User: The target is Suppressor of the cold-sensitive snRNP bioproteinsis mutant brr1-1, from Heterodermia speciosa, possibly just one domain of it.

Target sequence: MKWLFTLTAFFVMDVAGDALLRRQSQPPSCVTGPRLNAQAAQDAATQYCQNLIDSKVVLSGNTQNPAPGIQQGKAENGGSMALAVMFDQSLCPPDQSTSTLDFAAMGLDTCVENLYTNIQLVCSQDSTWGSYDPQWTLLGGTFGASCGLFSLYGQ

Starting 68-residue minibinder: MSKKEVKKAKRVMKKLLKYLKEKGLIKGLDNVDVDKAQISSIQAQVQKLIEKLGEEKIKKLLKKFAKQ

Backbone model:
């Protein structure tokens, strides 16, 4: 009976476990370069996203992309942290009637998720193995979503 | 995935990362906000854990935590 209860509960709750095992196309792509401090990257992403929202930035295939956010001394070995977003039509949702990236409509939380949270989850140096330095845990990377390619990296 | 399924999957992922960290099987990920990450990024991290720690071990842990 204990094994039957385990199997039954296992079968019922297996949906969430199976969902985590599925491979998804287009995860964050990690880059090489000087590592970043994760908290500093989160703070910088928040500032960059807030500036895009406050400036009412809307991107399309006909607009210039915004200037990158550069913070000197925010990567290991005295390097710089770079934050950027560029419009990419191929990253638009397929059902979107207009192909634009409007940061005010996206909102701060989603912008920071695209520019930081998803990249940090996947692209942390030493997250499971290898050399570990708690000051410099983030390799950086790119993440495509919502008509945009979001980039966060050290240089 | 439904909203409820996403929420449960994120809860299971948080339990998995906590367990692996407590057992010394991973390092880092200290400032990860699983609740704000997209499912596709969570799934990518699970694949990296499978590559390092083995599929059978990760599957058993995911199934264990899905029952809680």
């Amino acid at each position: 009976m204990k094994w039957l209860f385990t199997l039954t509960a296992f079968f019922v709750m297996d949906v969430a476990g199976d969902a985590l095992l599925r491979r998804q196309s287009q995860p964050p792509s990690c880059v090489t370069g000087p590592r970043l401090n994760a908290q500093a990257a989160q703070d910088a992403a928040t500032q960059y996203c807030q500036n895009l929202i406050d400036s009412k930035v809307v991107l399309s295939g006909n607009t210039q992309n915004p200037a990158p956010g550069i913070q000197q001394g925010k990567a290991e070995n005295g390097g710089s942290m770079a934050l950027a977003v560029m419009f990419d039509q191929s990253l638009c949702p397929p059902d979107q009637s207009t192909s634009t990236l409007d940061f005010a409509a996206m909102g701060l939380d989603t912008c920071v998720e695209n520019l930081y949270t998803n990249i940090q989850l996947v692209c942390s140096q030493d997250s499971t193995w290898g050399s570990y330095d708690p000051q410099w845990t983030l390799l950086g990377g790119t993440f495509g979503a919502s008509c945009g390619l979001f980039s966060l990296y050290g240089q | 995935m439904s909203k409820k399924e996403v929420k449960k999957a994120k809860r299971v992922m948080k339990k998995l990362l906590k367990y692996l960290k407590e057992k010394g099987l991973i390092k880092g990920l200290d400032n990860v906000d699983v609740d704000k990450a997209q499912i596709s990024s969570i799934q990518a991290q699970v694949q990296k854990l499978i590559e390092k720690l083995g599929e059978e071990k990760i599957k058993k842990l995911l199934k264990k935590f899905a029952k809680q």

Where does the binder sit?

Expert: Its second helix and the preceding loop lie against the target's helical residues Leu20, Leu21, Asn118 and Leu121, and loop residues including Gln24 and Pro28. Its outer helices also reach Leu20. Every structure and binding outcome here is computed, not measured.

User: Take the starting design as the template, meaning the best so far. What is the expected outcome of A44F?

Expert: Probably diminished binding. The binder's Ala44, in the second helix, rests against the target's Pro27. With phenylalanine, no reliable pose emerges, which suggests too little room for a ring. The template stays.

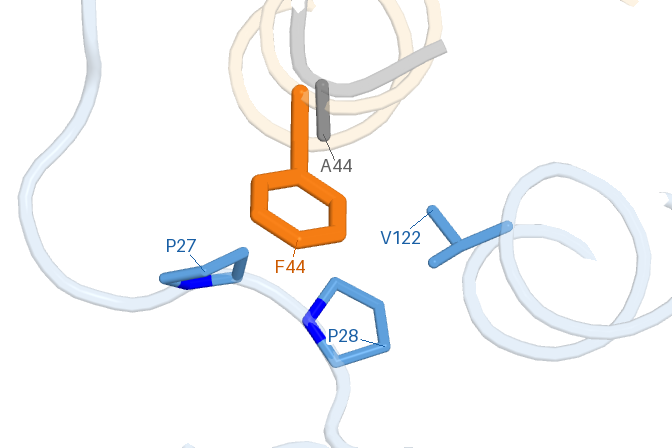
A44F near the target's Pro27, Pro28 and Val122, with the old side chain gray, the new one orange and target residues blue. These views use one predicted model apiece and draw its polar contacts as dashes; the description keeps to bonds found in a majority of the models.

User: Does Q45A weaken or strengthen the grip?

Expert: It is predicted to strengthen it greatly. Both glutamine and alanine at this second-helix position contact the target's Leu121. The binder's Leu29 now also meets the target's Leu121 and Ser124, and its Val32 reaches Gln120. A methyl group plausibly suits the leucine better than a long polar side chain, letting the binder's loop settle closer. Q45A enters the template.

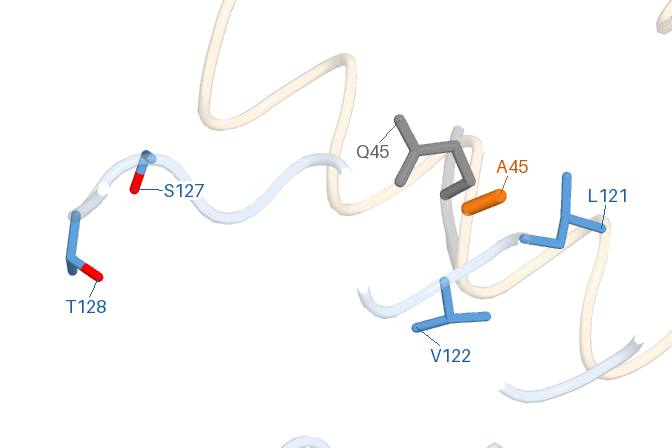
Q45A with the target's Leu121, Val122, Ser127 and Thr128.

User: Would Q38S tighten the binder's hold?

Expert: Yes, in the prediction it does. The binder's Gln38, in the loop before the second helix, lies against the target's Asn118 and Phe143 and makes a backbone hydrogen bond to Asn118. Serine keeps the bond but gives up the packing. Elsewhere, the binder's Gln43 gains the target's Arg22, while its Val46 leaves Leu20. These exchanges do not clearly explain the improvement. Q38S is carried forward.

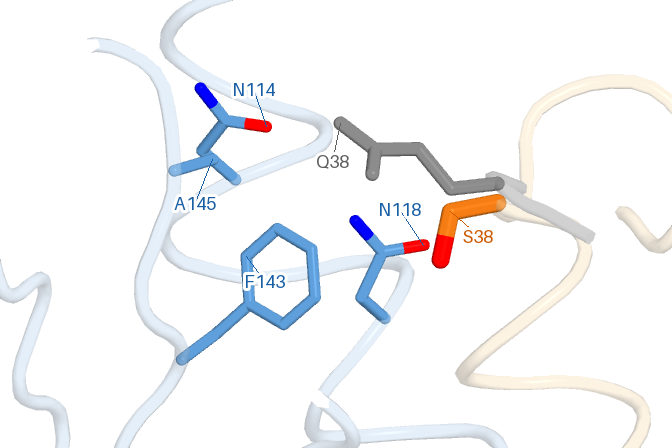
Q38S with the target's Asn114, Asn118, Phe143 and Ala145.

User: What does L49A do to affinity?

Expert: It reduces predicted affinity. The binder's Leu49, in the second helix, lies against the target's Trp129. Alanine makes no lasting contact, and the binder adopts a different pose. The broad tryptophan ring seems to need a hydrophobic partner long enough to reach it. Leucine stays.

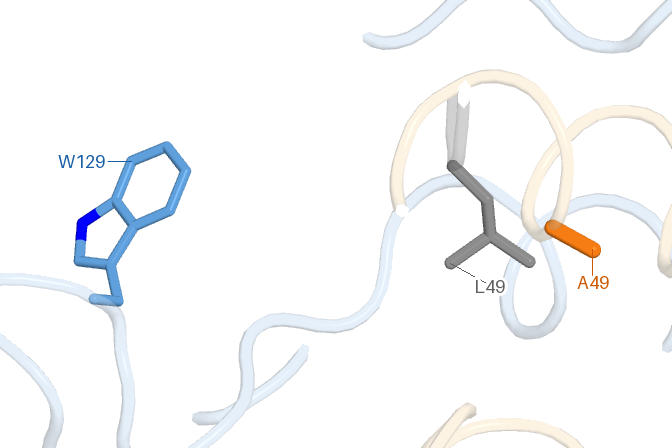
L49A beside the target's Trp129.

User: What should I expect from G28F?

Expert: Probably weaker binding. The binder's loop residue Gly28 only grazes the target's Gln125, Asp126 and Tyr132. Phenylalanine presses against these and Ser124, but the binder's Leu29 loses Ser124 and its Gln43 loses Arg22. The added contact may come at the expense of a loop shape that glycine allows. The template is unchanged.

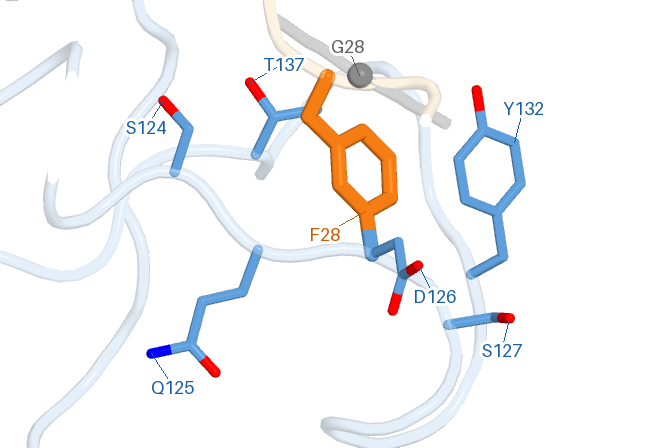
G28F with the target's Ser124, Gln125, Asp126 and Tyr132.

User: Does S41V loosen or tighten the grip?

Expert: The prediction is a much looser grip. The binder's Ser41, early in the second helix, touches the target's Pro28 and Asn118 and hydrogen-bonds to Asn118. Valine yields no dependable pose. It lacks the hydroxyl and adds branched bulk, either of which could matter here. Serine is kept.

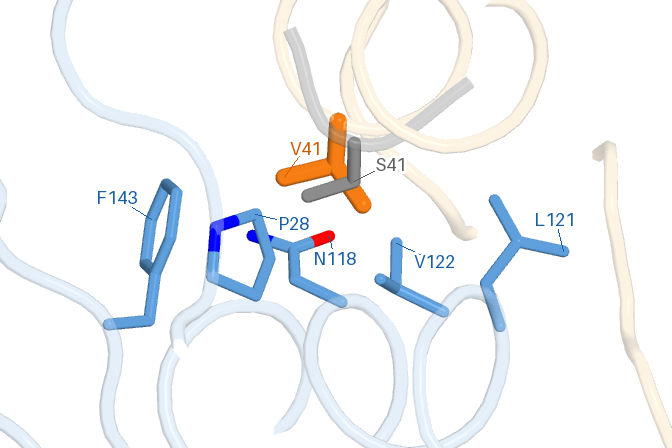
S41V with the target's Pro28, Asn118, Leu121 and Val122.

User: Would K27L strengthen binding?

Expert: No, modelled binding weakens. The binder's loop residue Lys27 lies along the target's Tyr132 and makes a backbone hydrogen bond to Asp126. Leucine keeps only the tyrosine contact. The binder's Val46 regains the target's Leu20, but its Gln43 stops packing against Arg22 and Gln24. Lysine may suit this spot by offering both a hydrocarbon stem for the ring and a positive charge near the aspartate. It remains.

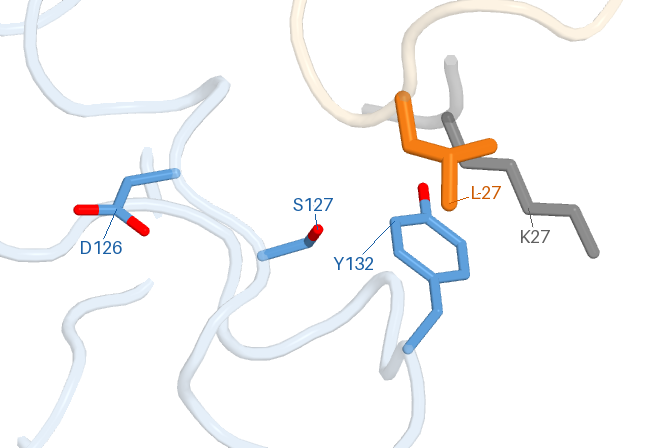
K27L with the target's Asp126, Ser127 and Tyr132.

User: How does S40K affect affinity?

Expert: It raises computed affinity. The binder's Ser40, at the start of the second helix, touches the target's Gln24 and hydrogen-bonds to the backbone of Gln26. Lysine keeps both, adds packing on Pro28 and Phe143, and bonds to the backbone of Gly144. Its long stem and amino tip seem suited to crossing nonpolar surface and reaching backbone carbonyls.

Nearby contacts rearrange too: the binder's Ser41 gains a bond to the target's Asn118 backbone, and its Ala44 takes over the Pro28 contact from Ser41. S40K joins the template.

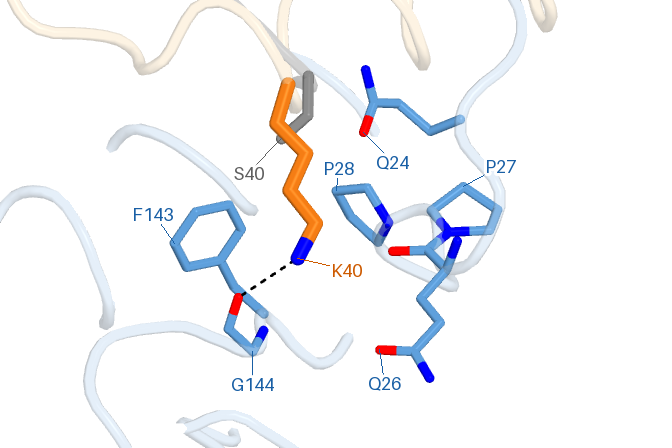
S40K with the target's Gln24, Gln26, Pro28, Phe143 and Gly144.

User: What is the likely result of V32I?

Expert: Binding is expected to decline. Isoleucine touches the target's Gln120 and Leu121, just as the binder's loop residue Val32 does, but the pose moves. The binder's N-terminal region leaves the target's Val15, Ala16 and Ala19 for Leu7, Phe10 and Phe11. Perhaps the fit is too snug for an extra carbon, though the local contacts do not show why. Valine stays.

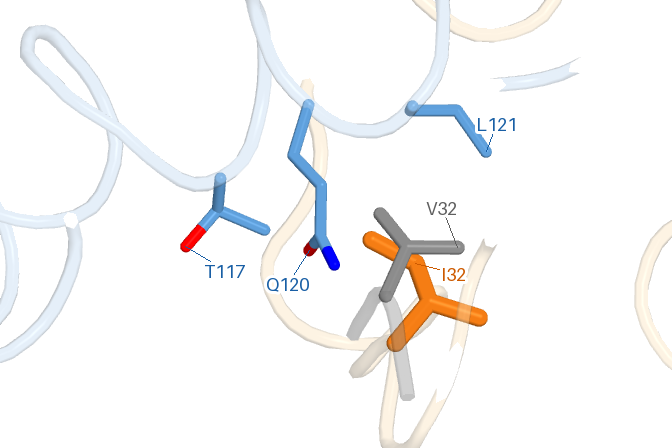
V32I with the target's Thr117, Gln120 and Leu121.

User: Is the grip stronger or weaker with A37V?

Expert: Much weaker, by prediction. The binder's loop residue Ala37 just brushes the target's Thr117, Asn118 and Leu121, whereas valine sits firmly against them. The binder's Ser38 gains a hydrogen bond to Asn118, but its Ser41 loses the bond to that residue's backbone and its Ile42 loses Leu121. Valine probably acts as a wedge, lifting the second helix. Alanine is retained.

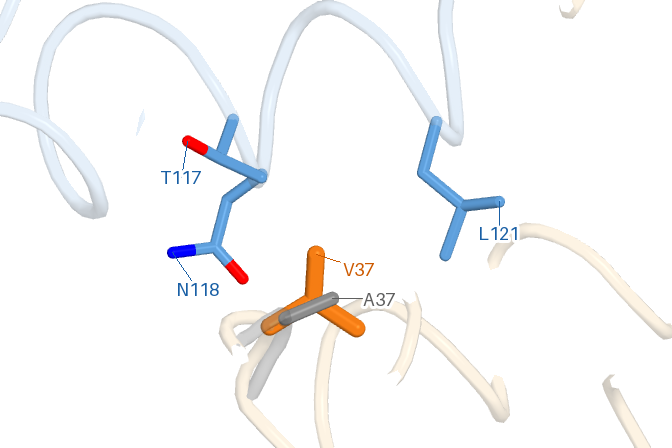
A37V with the target's Thr117, Asn118 and Leu121.

User: Would A44F strengthen the grip of the current template?

Expert: No, it is predicted to weaken it sharply. The binder's Ala44 now nestles against the target's Pro28 and Val122. Phenylalanine touches Pro27 instead, and the binder shifts, its N-terminal region trading the target's Val15, Ala16 and Ala19 for Trp3 and Phe10. As in the earlier round, the ring appears too large. The template stands.

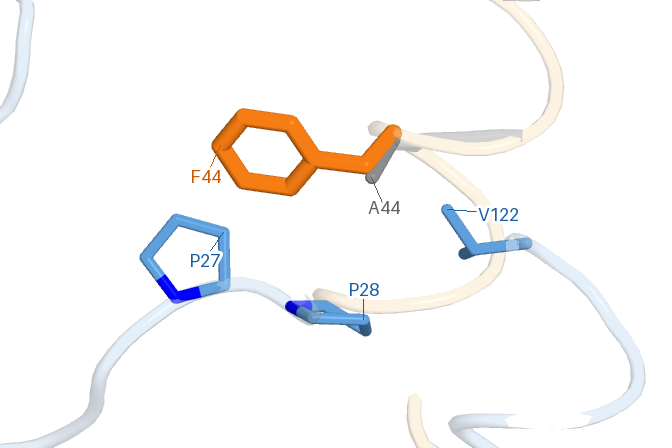
A44F with the target's Pro27, Pro28 and Val122, the old binder laid onto the new pose.

User: What does K40Q do to affinity?

Expert: It lowers modelled affinity. Glutamine at binder position 40 still touches the target's Gln24, but loses lysine's packing on Pro28 and Phe143 and its bonds to the Gln26 and Gly144 backbones. The binder's Ser41 also loses its bond to the target's Asn118 backbone. Since both serine and glutamine fall short of lysine, reach and positive charge probably matter more than polarity alone. Lysine stays.

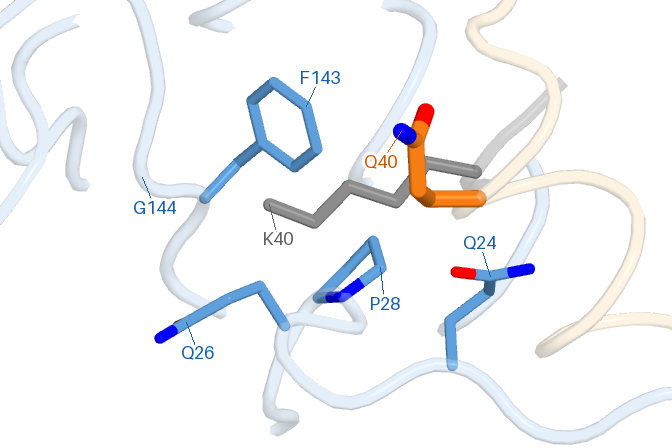
K40Q with the target's Gln24, Gln26, Pro28, Phe143 and Gly144.

User: What outcome is expected for Q43M?

Expert: Probably far poorer binding. The binder's Gln43, in the second helix, lies against the target's Leu20 and Gln24 and hydrogen-bonds to Gln24 and the Ala19 backbone. Methionine is similar in size but has no amide to make those bonds. It meets the target's Phe10 instead, in a shifted pose where the binder's Val46 and Leu62 touch Phe11. The amide likely helps position the helix, and glutamine is kept.

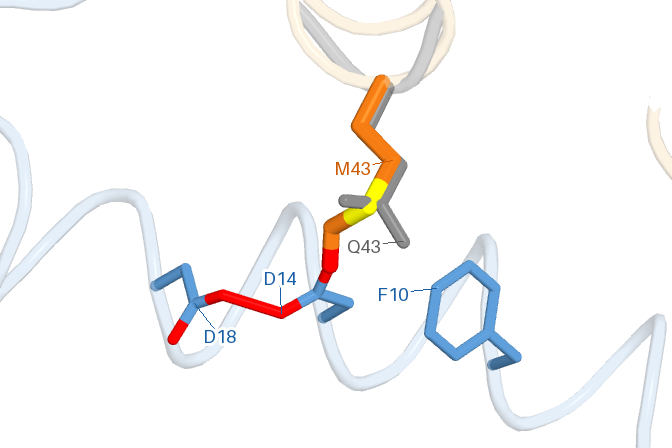
Q43M with the target's Phe10, Asp14 and Asp18, the old binder laid onto the new pose.

User: Does K48P strengthen or weaken the hold?

Expert: It weakens the predicted hold severely. The binder's Lys48 rests on the target's Val122, and with proline no trustworthy pose is found. Proline lacks the backbone NH that helical hydrogen bonding needs, so it probably distorts the second helix. This says little about whether lysine itself is required. The template is unchanged.

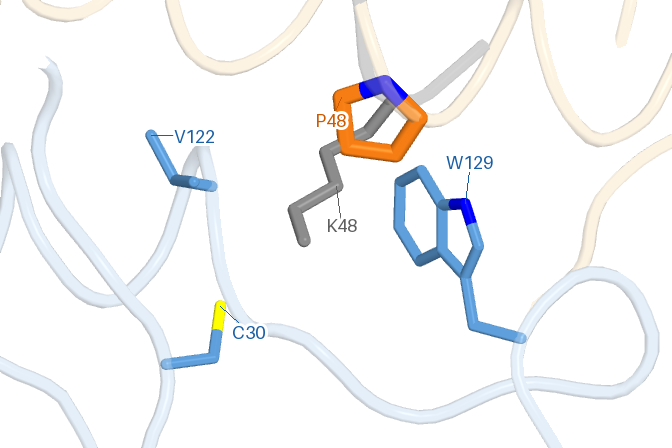
K48P with the target's Cys30, Val122 and Trp129, the variant laid onto the earlier design's pose.

User: Would S41Y improve the grip?

Expert: No, the computed grip is far weaker. The binder's Ser41 now hydrogen-bonds to the target's Asn118 at both side chain and backbone. Tyrosine, like valine, leaves the binder without a convincing pose. It has a hydroxyl, but at the far end of a large ring, so the position seems to need a small residue that can bond at close range. Serine remains.

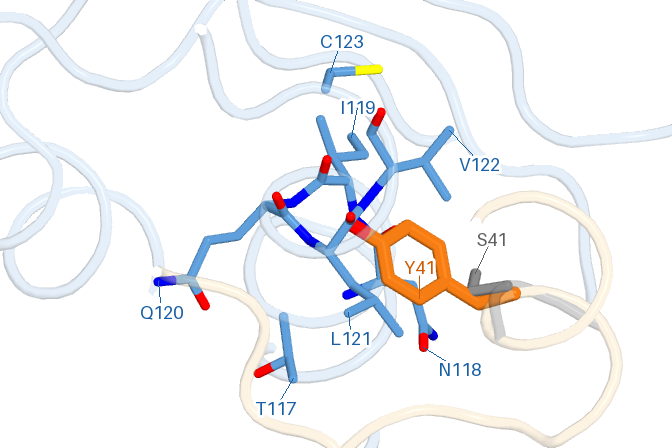
S41Y with the target's Thr117, Asn118, Leu121 and Val122, the variant laid onto the earlier design's pose.

User: How does affinity respond to L29F?

Expert: It is expected to fall. The binder's loop residue Leu29 touches the target's Ser124, and so does phenylalanine. The ring brings no new partner, and the contacts leave the decline unexplained. Leucine is retained.

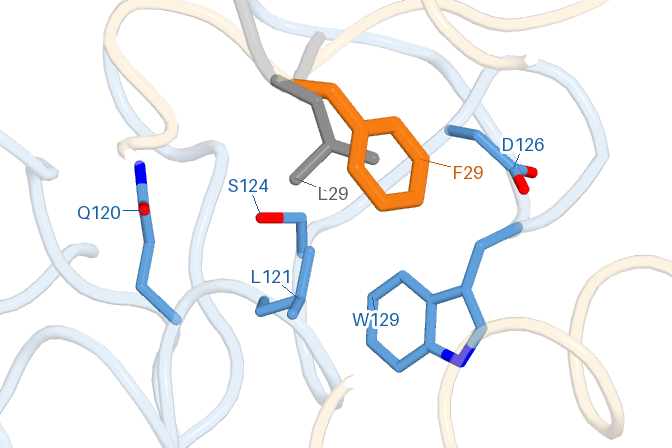
L29F with the target's Gln120, Leu121, Ser124 and Trp129.

User: What is the expected effect of K36N?

Expert: Probably a large loss of binding. The binder's loop residue Lys36 lies against the target's Glu113, while asparagine only skims Glu113, Thr117 and Asn118. The pose shifts, and the binder's N-terminal region loses the target's Val15, Ala16 and Ala19. A short, neutral side chain presumably cannot replace lysine's reach and attraction to the glutamate. Lysine stays.

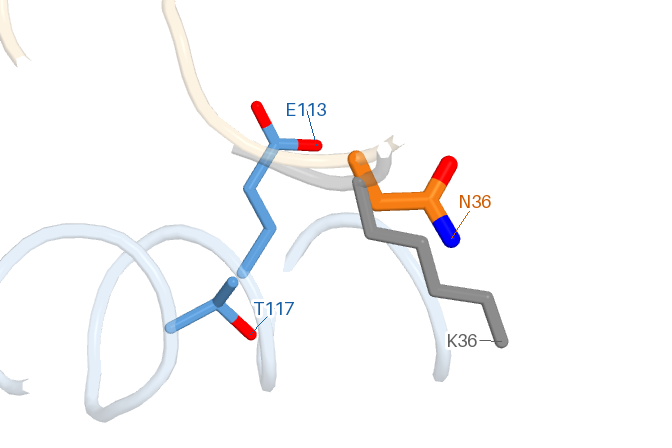
K36N with the target's Glu113 and Thr117.

User: Does G28D weaken or strengthen binding?

Expert: It weakens predicted binding greatly. Like the binder's Gly28, aspartate hardly touches the target's Tyr132, yet the binder moves away from Val15, Ala16 and Ala19 toward Trp3 and Phe10 on the target. Repulsion from the target's Asp126 is possible, but phenylalanine also fared worse here, so the loop more likely depends on glycine's backbone freedom. Glycine is kept.

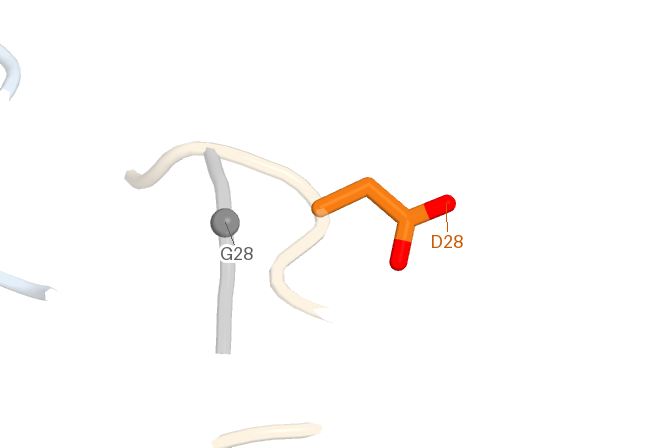
G28D, with the old binder laid onto the new pose and no target residue close enough to be drawn.

User: Which design is best overall?

Expert: The one carrying Q38S+S40K+Q45A. It is predicted to bind far better than the starting design, and its interface is modelled with confidence.

Final sequence: MSKKEVKKAKRVMKKLLKYLKEKGLIKGLDNVDVDKASIKSIQAAVQKLIEKLGEEKIKKLLKKFAKQ

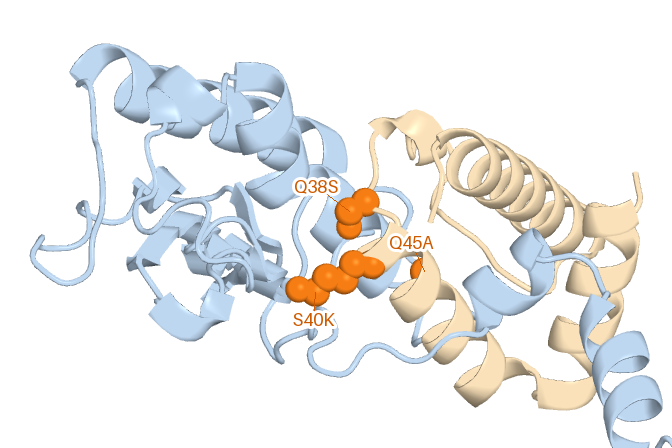
The final complex, with the target pale blue, the binder pale orange and the side chains that differ from the start as orange spheres.

User: What does this target want from a binder?

Expert: The predictions favor a closely seated second helix, with small residues at binder positions 41, 44 and 45: serine bonding to the target's Asn118, and alanines against its Pro28, Val122 and Leu121. Longer side chains secure the surroundings. The binder's Lys40 reaches the target's Gln26 and Gly144 backbones, its Gln43 bonds to Ala19 and Gln24, and its Leu49 covers Trp129. Hydrophobic binder residues, including Val12, Val46 and Leu62, also cover the target's Leu20, though no replacement tests them.

In the binder's loop, the predictions favor Gly28, Ala37 and Ser38, modest aliphatic side chains at 29 and 32, and lysines at 27 and 36 facing the target's Asp126 and Glu113. They disfavor extra bulk at the snug positions, proline within the second helix, and removing the groups that make these polar contacts. New contacts at one residue can cost better ones elsewhere, so the whole interface needs checking after each replacement.